# A nanobody against the helix and strand surface of lumazine synthase

A leucine projects from a helix of 6,7-dimethyl-8-ribityllumazine synthase, a riboflavin biosynthesis enzyme, here from Gammaproteobacteria. This leucine and the surface around it form the site for a 118-residue nanobody. Every statement about binding is inferred from predicted structures, and nothing has been measured.

Target sequence: MNRVQKFSVGIIRTSWYEEKIEIIVNEITKHQNLKCEIIQVPGSLELAQAGKRLLQSKKSPLDALIFCGIVVRGQTSHYELVTTETFRSIGSLALEYPEVRMINNVFCVENKRQLENRIQKNTSNNVEALISSLVNS

Starting nanobody: QVQLQESGGGLVQAGGSLRLSCAGSGRISSDTSFAWFRQAPGKEREFVSSIFWPTGTTVYRDSVKGRFTIARDNAANAVYLQMNSLKPEDTAVYYCAALPVQIIQIYWGQGTQVTVSS

Backbone model:
């Protein structure tokens, strides 16, 4: 008897741009082979540390972490510093836990209009790539 | 695609020094983290040190802090690991790794052997 294989995935999401973030999260959680735990943080600078806390709290290993966020230049003070530190910290965490697949699904854009066609399509592509990687491991 | 080539490994007496080099083929993006990992026989691969290329920010495994230094060389498109005060416990194959943060895949080098005799 075949069982549906489910992968344990942590979704670490920001709070800003709630409507768009919900689109991103729903694009991930619609996949039946993912068992998702969702952690919400105030902003993108908190993503990696929340991911680390989730990894350290689990008795069973997570298969993946997905970091979801939106950073808009015209509406984010110190945009370059925020985006650079967000990417640095996610990368550092991924190198600290190389056995856990990690997806950087943080959208850094010049304005809100750039989000309209990018977030759903790019999120779908990233999730499909993650699932393929997990199945083939 | 990033291809990585390590060099600088070898045999050294305890207390000695080695400098490992990691050269990347292709263009290193401003969003890449580089790291050194090591694997001793019969043990899991373990993190040693990392550097985030854009800022030069470094991280070290506690057991190597103060003895090892990771650095970047923009002109040579290379990352180095200076290993001082080497101990027999540092004996391992050392791997260079690159993680472009927009891609979830870690690119691994082939490894270079470091052997520290007592």
């Amino acid at each position: 008897m075949n069982r549906v294989q489910k992968f344990s995935v942590g979704i670490i999401r920001t709070s800003w741009y709630e409507e768009k973030i919900e689109i991103i999260v729903n694009e991930i959680t619609k996949h039946q082979n993912l068992k998702c735990e969702i952690i919400q943080v105030p902003g993108s600078l908190e993503l990696a540390q929340a991911g680390k806390r989730l990894l350290q709290s689990k008795k069973s290993p997570l298969d993946a972490l997905i970091f979801c966020g939106i950073v808009v230049r015209g509406q984010t003070s110190h945009y370059e510093l925020v985006t650079t530190e967000t990417f640095r910290s996610i990368g550092s965490l991924a190198l600290e836990y190389p056995e856990v697949r990690m997806i950087n699904n943080v959208f850094c854009v010049e304005n809100k209009r750039q989000l309209e066609n990018r977030i759903q399509k790019n999120t779908s592509n990233n999730v499909e790539a993650l699932i393929s990687s997990l199945v083939n491991s | 695609q990033v291809q990585l080539q390590e060099s600088g490994g070898g045999l050294v007496q305890a207390g000695g020094s080695l400098r490992l080099s990691c050269a990347g083929s292709g263009r290193i993006s401003s969003d890449t983290s580089f790291a050194w990992f090591r694997q001793a026989p019969g043990k899991e691969r373990e993190f040693v040190s990392s550097i985030f290329w854009p800022t030069g920010t470094t991280v070290y495994r506690d057991s190597v802090k103060g003895r090892f230094t990771i650095a970047r060389d923009n002109a040579a498109n290379a990352v180095y690991l200076q290993m001082n005060s080497l101990k027999p416990e540092d004996t391992a194959v050392y791997y260079c790794a690159a993680l472009p943060v927009q891609i979830i895949q870690i690119y691994w080098g082939q490894g270079t052997q470091v052997t520290v005799s007592s």

Numbering is sequential along each chain, not by an antibody scheme. In the starting model, binder A35, F37 and L99 surround the leucine, target L95. CDR2 lies against target F87 and R88, while CDR3 reaches target P98 and the strand carrying M102, I103 and N104. Every swap is in the binder, and each mutant is compared with the parent sequence, meaning the best design up to that point.

## The helix around target G91 and L95

The mutant combining A35F and I106W ranks far worse than the parent sequence. Binder A35, in CDR1, originally rests on target L95, and binder I106, in CDR3, on target P98. Both swaps add large aromatic rings that may not fit, but the mutant cannot be placed with confidence, so crowding is only an inference.

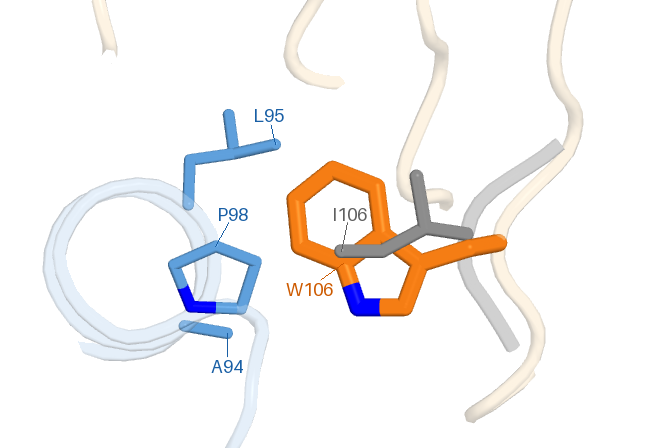
I106W laid onto the parent's pose near target A94, L95 and P98, with the old side chain in gray, the new one in orange and target residues in blue. Dashes in these pictures mark polar contacts in a single prediction; some don't hold up in repeat predictions, and the text doesn't count them.

Pairing V59H with L99R is predicted to destabilize the complex severely. Binder V59, in CDR2, only grazes target S92, whereas binder L99, in CDR3, lies across target G91 and L95. No reliable binding geometry emerges. Arginine would bring a charge to a nonpolar patch, though its effect cannot be separated from that of the histidine.

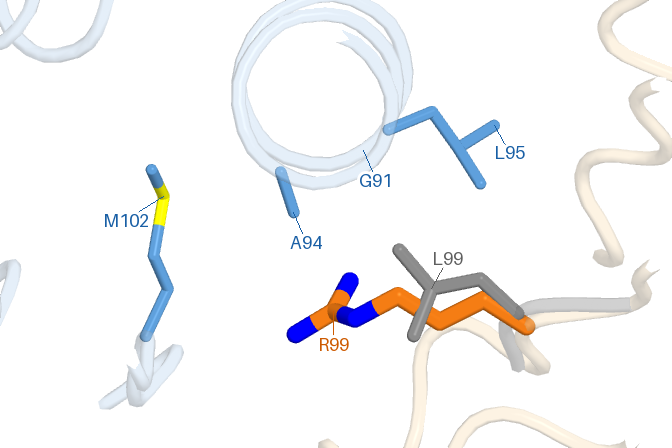
L99R laid onto the parent's pose beside target G91, A94, L95 and M102.

S50T with L99I also ranks far worse, and its position on the target is uncertain. Binder S50, in CDR2, has just a marginal contact with target L95. Both swaps are conservative, but each introduces a branch next to the backbone, which could disturb the fit around that leucine.

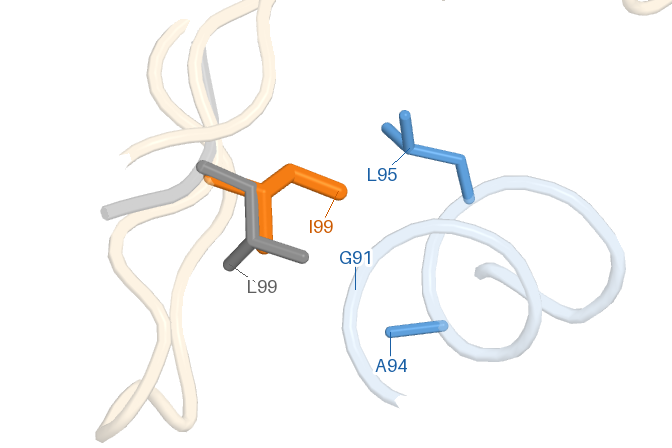
L99I near target G91, A94 and L95.

A large predicted loss of stability follows L99F and I104V. The first puts a ring where binder L99 meets the helix, and the second shortens a CDR3 side chain that rests on target M102 and I103. Excess bulk at one place or lost reach at the other could be responsible, but there is no dependable model to distinguish them.

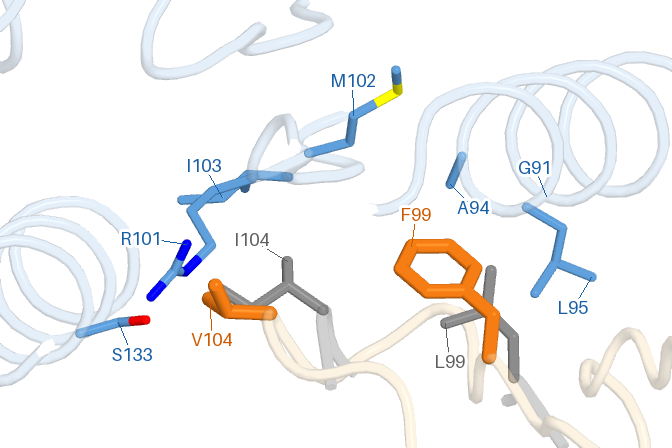
I104V and L99F with target G91, A94, L95, M102 and I103.

## CDR1, CDR2 and the surface near target R88

The mutant carrying S33R, F52G and I104V ranks far below the parent sequence and has no well-defined pose. Binder S33, in CDR1, skims target G91 and L95, while binder F52, in CDR2, covers target F87 and R88. Glycine removes that ring, valine again shortens the contact with the strand, and arginine adds a charge near the nonpolar patch. Any of these could contribute.

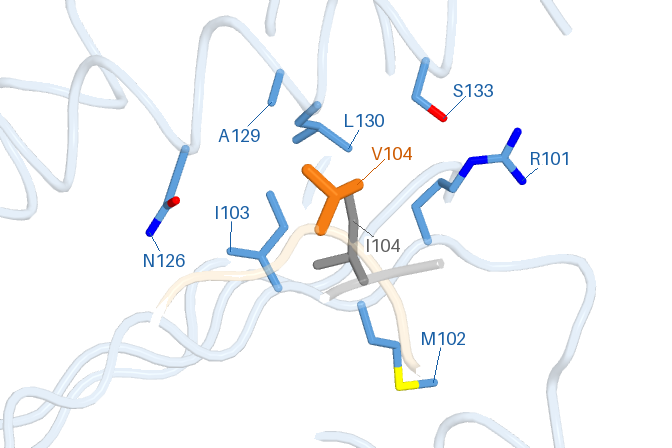
I104V near target R101, M102, I103 and S133.

Together, D31W, T55R and L99W are predicted to destabilize the complex greatly. Binder D31 (CDR1) and T55 (CDR2) only brush target F87 and T84, respectively, so L99W is the one swap that replaces a substantial contact. Tryptophan may be too large to lie over target G91 and L95, but the new contacts cannot be reliably modelled.

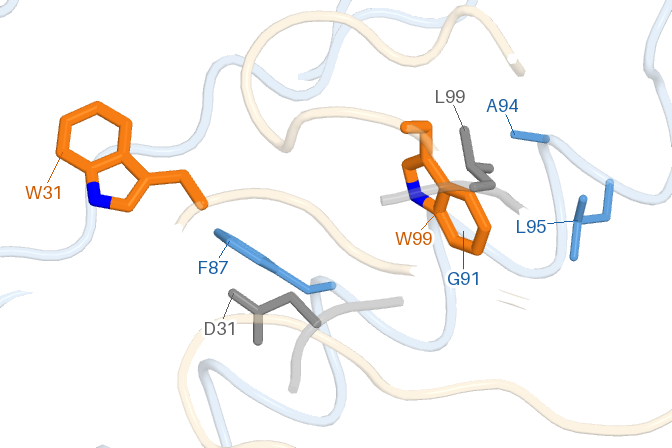
L99W and D31W with target F87, G91, A94 and L95.

F52Y alone ranks worse. The tyrosine keeps the contact with target R88 but loses the one that phenylalanine makes with target F87. In this parent sequence, the added hydroxyl may shift the ring without gaining a compensating interaction.

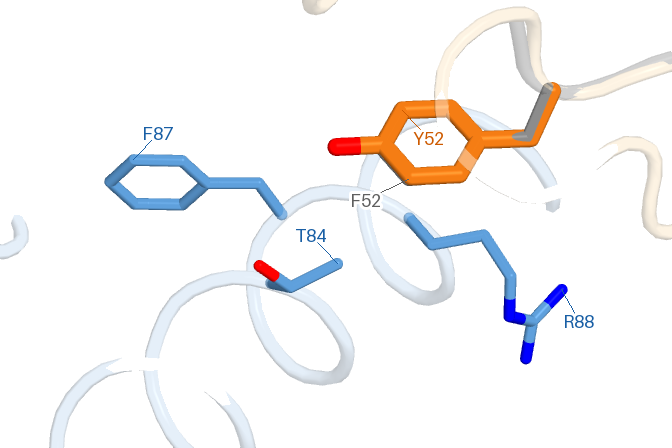
F52Y beside target T84, F87 and R88.

S33M alone is predicted to stabilize the complex, and this mutant becomes the parent sequence. Where serine hardly reaches target G91 and L95, methionine packs against both and extends to target R88 and S92. Glycine has no side chain and leaves a hollow on the helix, which the flexible, nonpolar methionine plausibly fills. Elsewhere, binder I104 gains a contact with target N104.

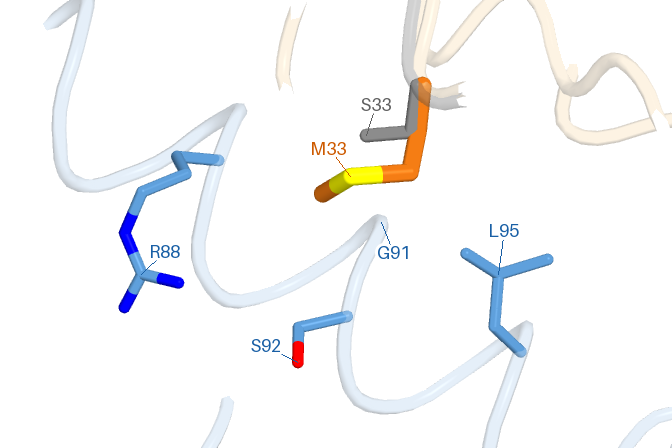
S33M among target R88, G91, S92 and L95.

## CDR3 and its neighbours across helix and strand

Adding V101K, Q102L and I104E to the new parent sequence gives a mutant that ranks far worse. In the parent, binder V101 touches target F87 and hydrogen bonds through its backbone to target N104. Binder Q102 lightly touches the same residues, and binder I104 lies along target M102, I103 and N104. The mutant's placement is unresolved, possibly because charges replace nonpolar side chains that pack against the target.

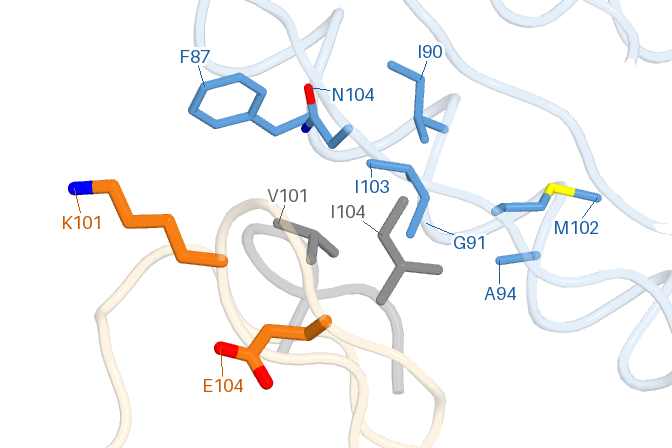
I104E and V101K with target F87, I90, M102, I103 and N104.

F52K with L99A is predicted to be strongly destabilizing and yields no trustworthy pose. Binder F52 now packs only on target R88, where lysine would set one positive charge beside another. Alanine at binder position 99 would leave much of target G91 and L95 uncovered. Both explanations are plausible, and neither is isolated.

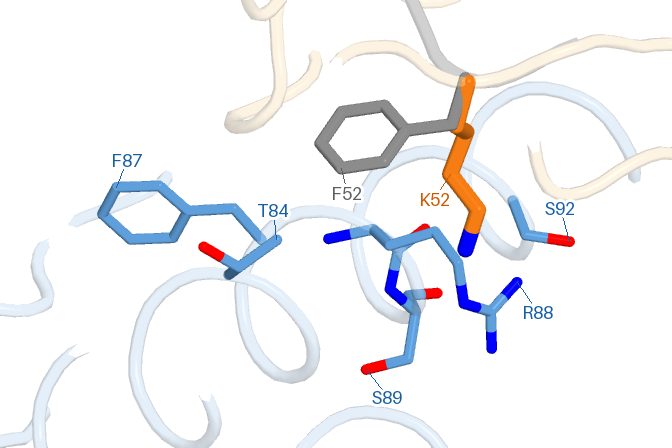
F52K laid onto the parent's pose near target T84, F87, R88 and S92.

The combination of A35L, F52I and L99I ranks much worse, again without a settled orientation. It enlarges one side chain facing target L95, reshapes another and removes the ring from target R88. All the new residues are hydrophobic, which suggests that nonpolar character is not enough without a matching shape.

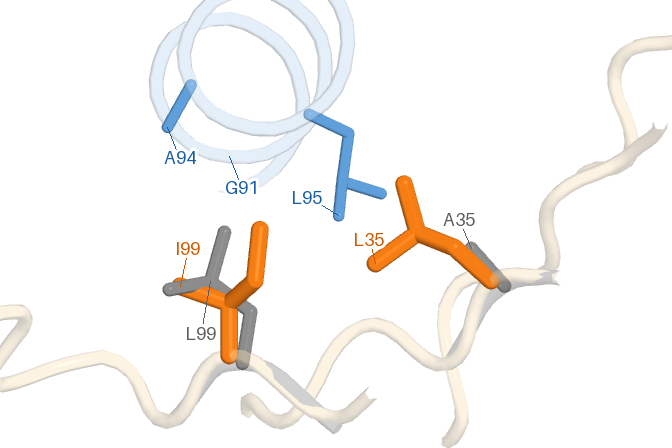
L99I and A35L laid onto the parent's pose beside target G91, A94 and L95.

Swapping in F52I and V101H is predicted to destabilize the complex substantially. Isoleucine lacks the flat face that binder F52 presents to target R88, and histidine is larger and more polar than the valine next to target F87. The prediction is too uncertain to show whether the backbone hydrogen bond to target N104 survives.

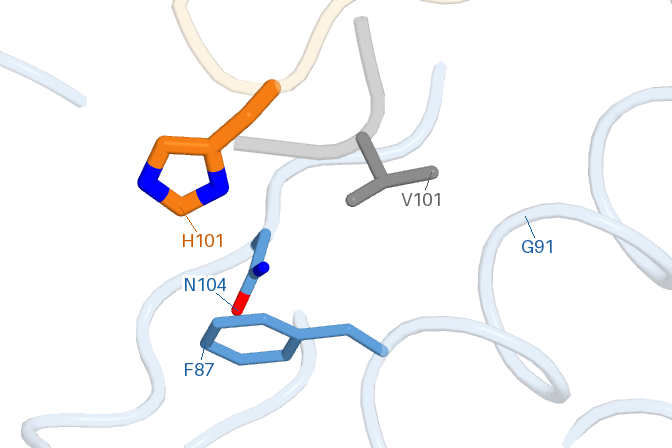
V101H laid onto the parent's pose near target F87, G91 and N104.

L99F with V101I ranks far worse as well, and no convincing arrangement is found. Both swaps enlarge CDR3 side chains that already meet the helix, at target G91 and L95 for the first and target F87 for the second. The added volume might hold the loop away from the surface.

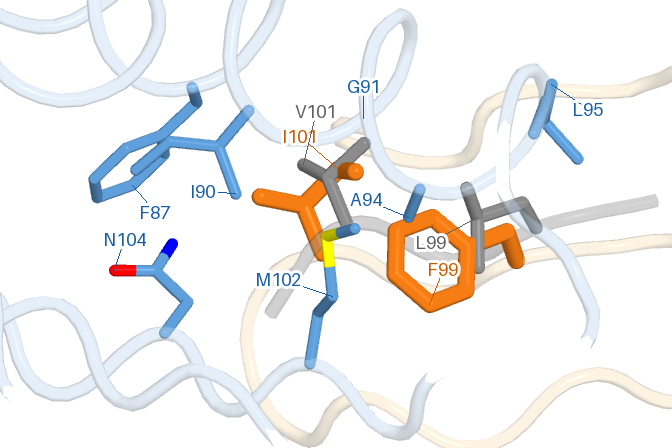
V101I and L99F with target F87, I90, G91, L95 and N104.

## The flanks of the site, from target T84 to P98

F52Y, P54I and I104M together are predicted to stabilize the complex greatly, and all are carried into the parent sequence. Binder M104 keeps the contacts with target M102 and N104 and trades target I103 for I90, suggesting that its unbranched chain reaches between strand and helix. Binder Y52 retains target R88 and adds target T84. Binder position 54, in CDR2, has no persistent target contact before or after.

No single swap can be credited. F52Y ranks worse alone in the earlier parent, so it either depends on its new surroundings or is outweighed by the other swaps.

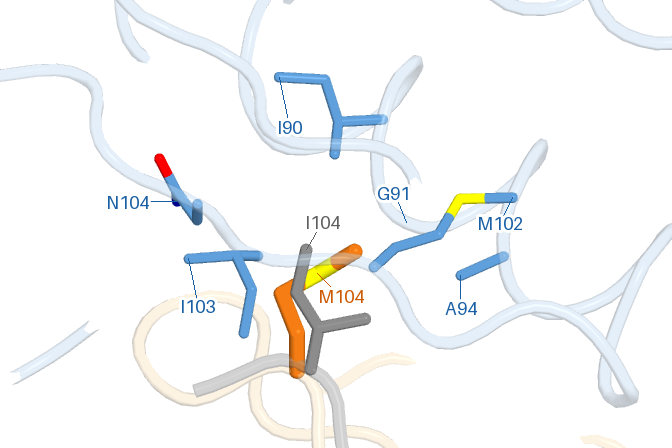
I104M among target I90, A94, M102, I103 and N104.

The mutant with D31I and I106L ranks better, and both swaps are kept. Binder L106 packs against target L95, whereas the isoleucine rests on target P98. Binder position 31 makes no lasting contact in either form, so contacts do not explain any part it plays.

The rest of the interface also shifts. Binder Y52 gains packing on target F87 and a hydrogen bond to the backbone of target T84, and binder L99 reaches target A94. Binder F37 loses target L95, and binder T57 loses target R88. The gain may come from this overall adjustment.

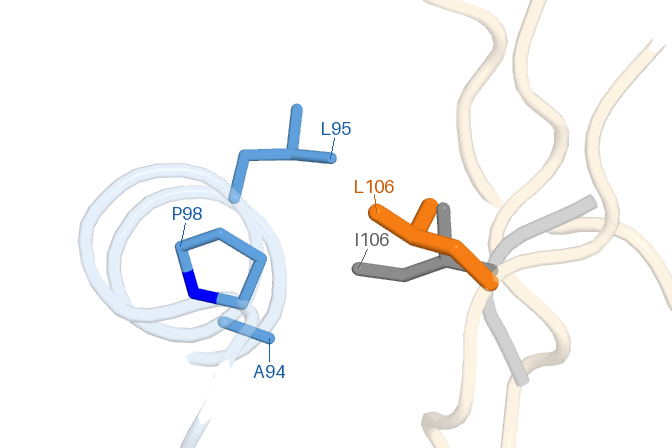
I106L near target A94, L95 and P98.

## The complete interface

The best design carries D31I, S33M, F52Y, P54I, I104M and I106L. It ranks far better than the starting nanobody, and its interface is predicted with confidence.

Final nanobody: QVQLQESGGGLVQAGGSLRLSCAGSGRISSITMFAWFRQAPGKEREFVSSIYWITGTTVYRDSVKGRFTIARDNAANAVYLQMNSLKPEDTAVYYCAALPVQIMQLYWGQGTQVTVSS

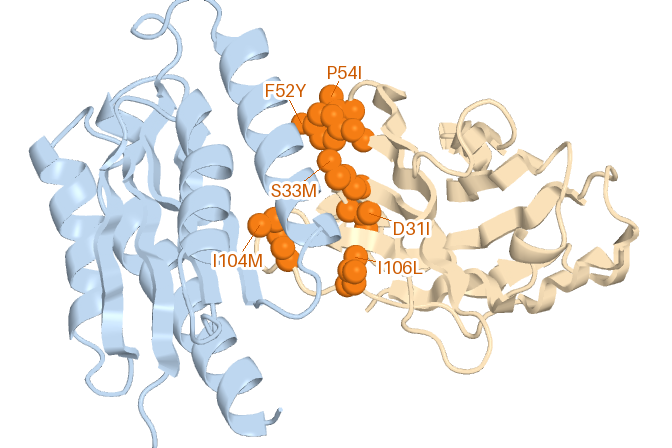
The whole final complex, with the target in pale blue, the binder in pale orange and side chains that differ from the start as orange spheres.

The predictions favor closely fitted, nonpolar cover over target G91, A94 and L95. This comes from methionine at binder position 33, a small alanine at 35 and leucines at 99 and 106. Only the methionine's benefit is shown by a single swap. Toward target T84, F87 and R88, they favor an aromatic ring at binder position 52, with tyrosine supplying a hydrogen bond in the final context.

Along the strand, the favored design has a compact valine at binder position 101 and a flexible methionine at 104, which bridges to target I90 and A94. The backbones of binder V101 and Q102 hydrogen bond to target N104, and that of binder M104 to target M102. Binder I103 packs on target I103 and N126, and binder Q105 hydrogen bonds to target S133.

The predictions argue against charges at the nonpolar contacts, extra bulk at binder position 35 and loss of the ring at 52. They also argue for leaving binder L99 and V101 alone: every mutant that alters either ranks far worse, although each of those carries other swaps too.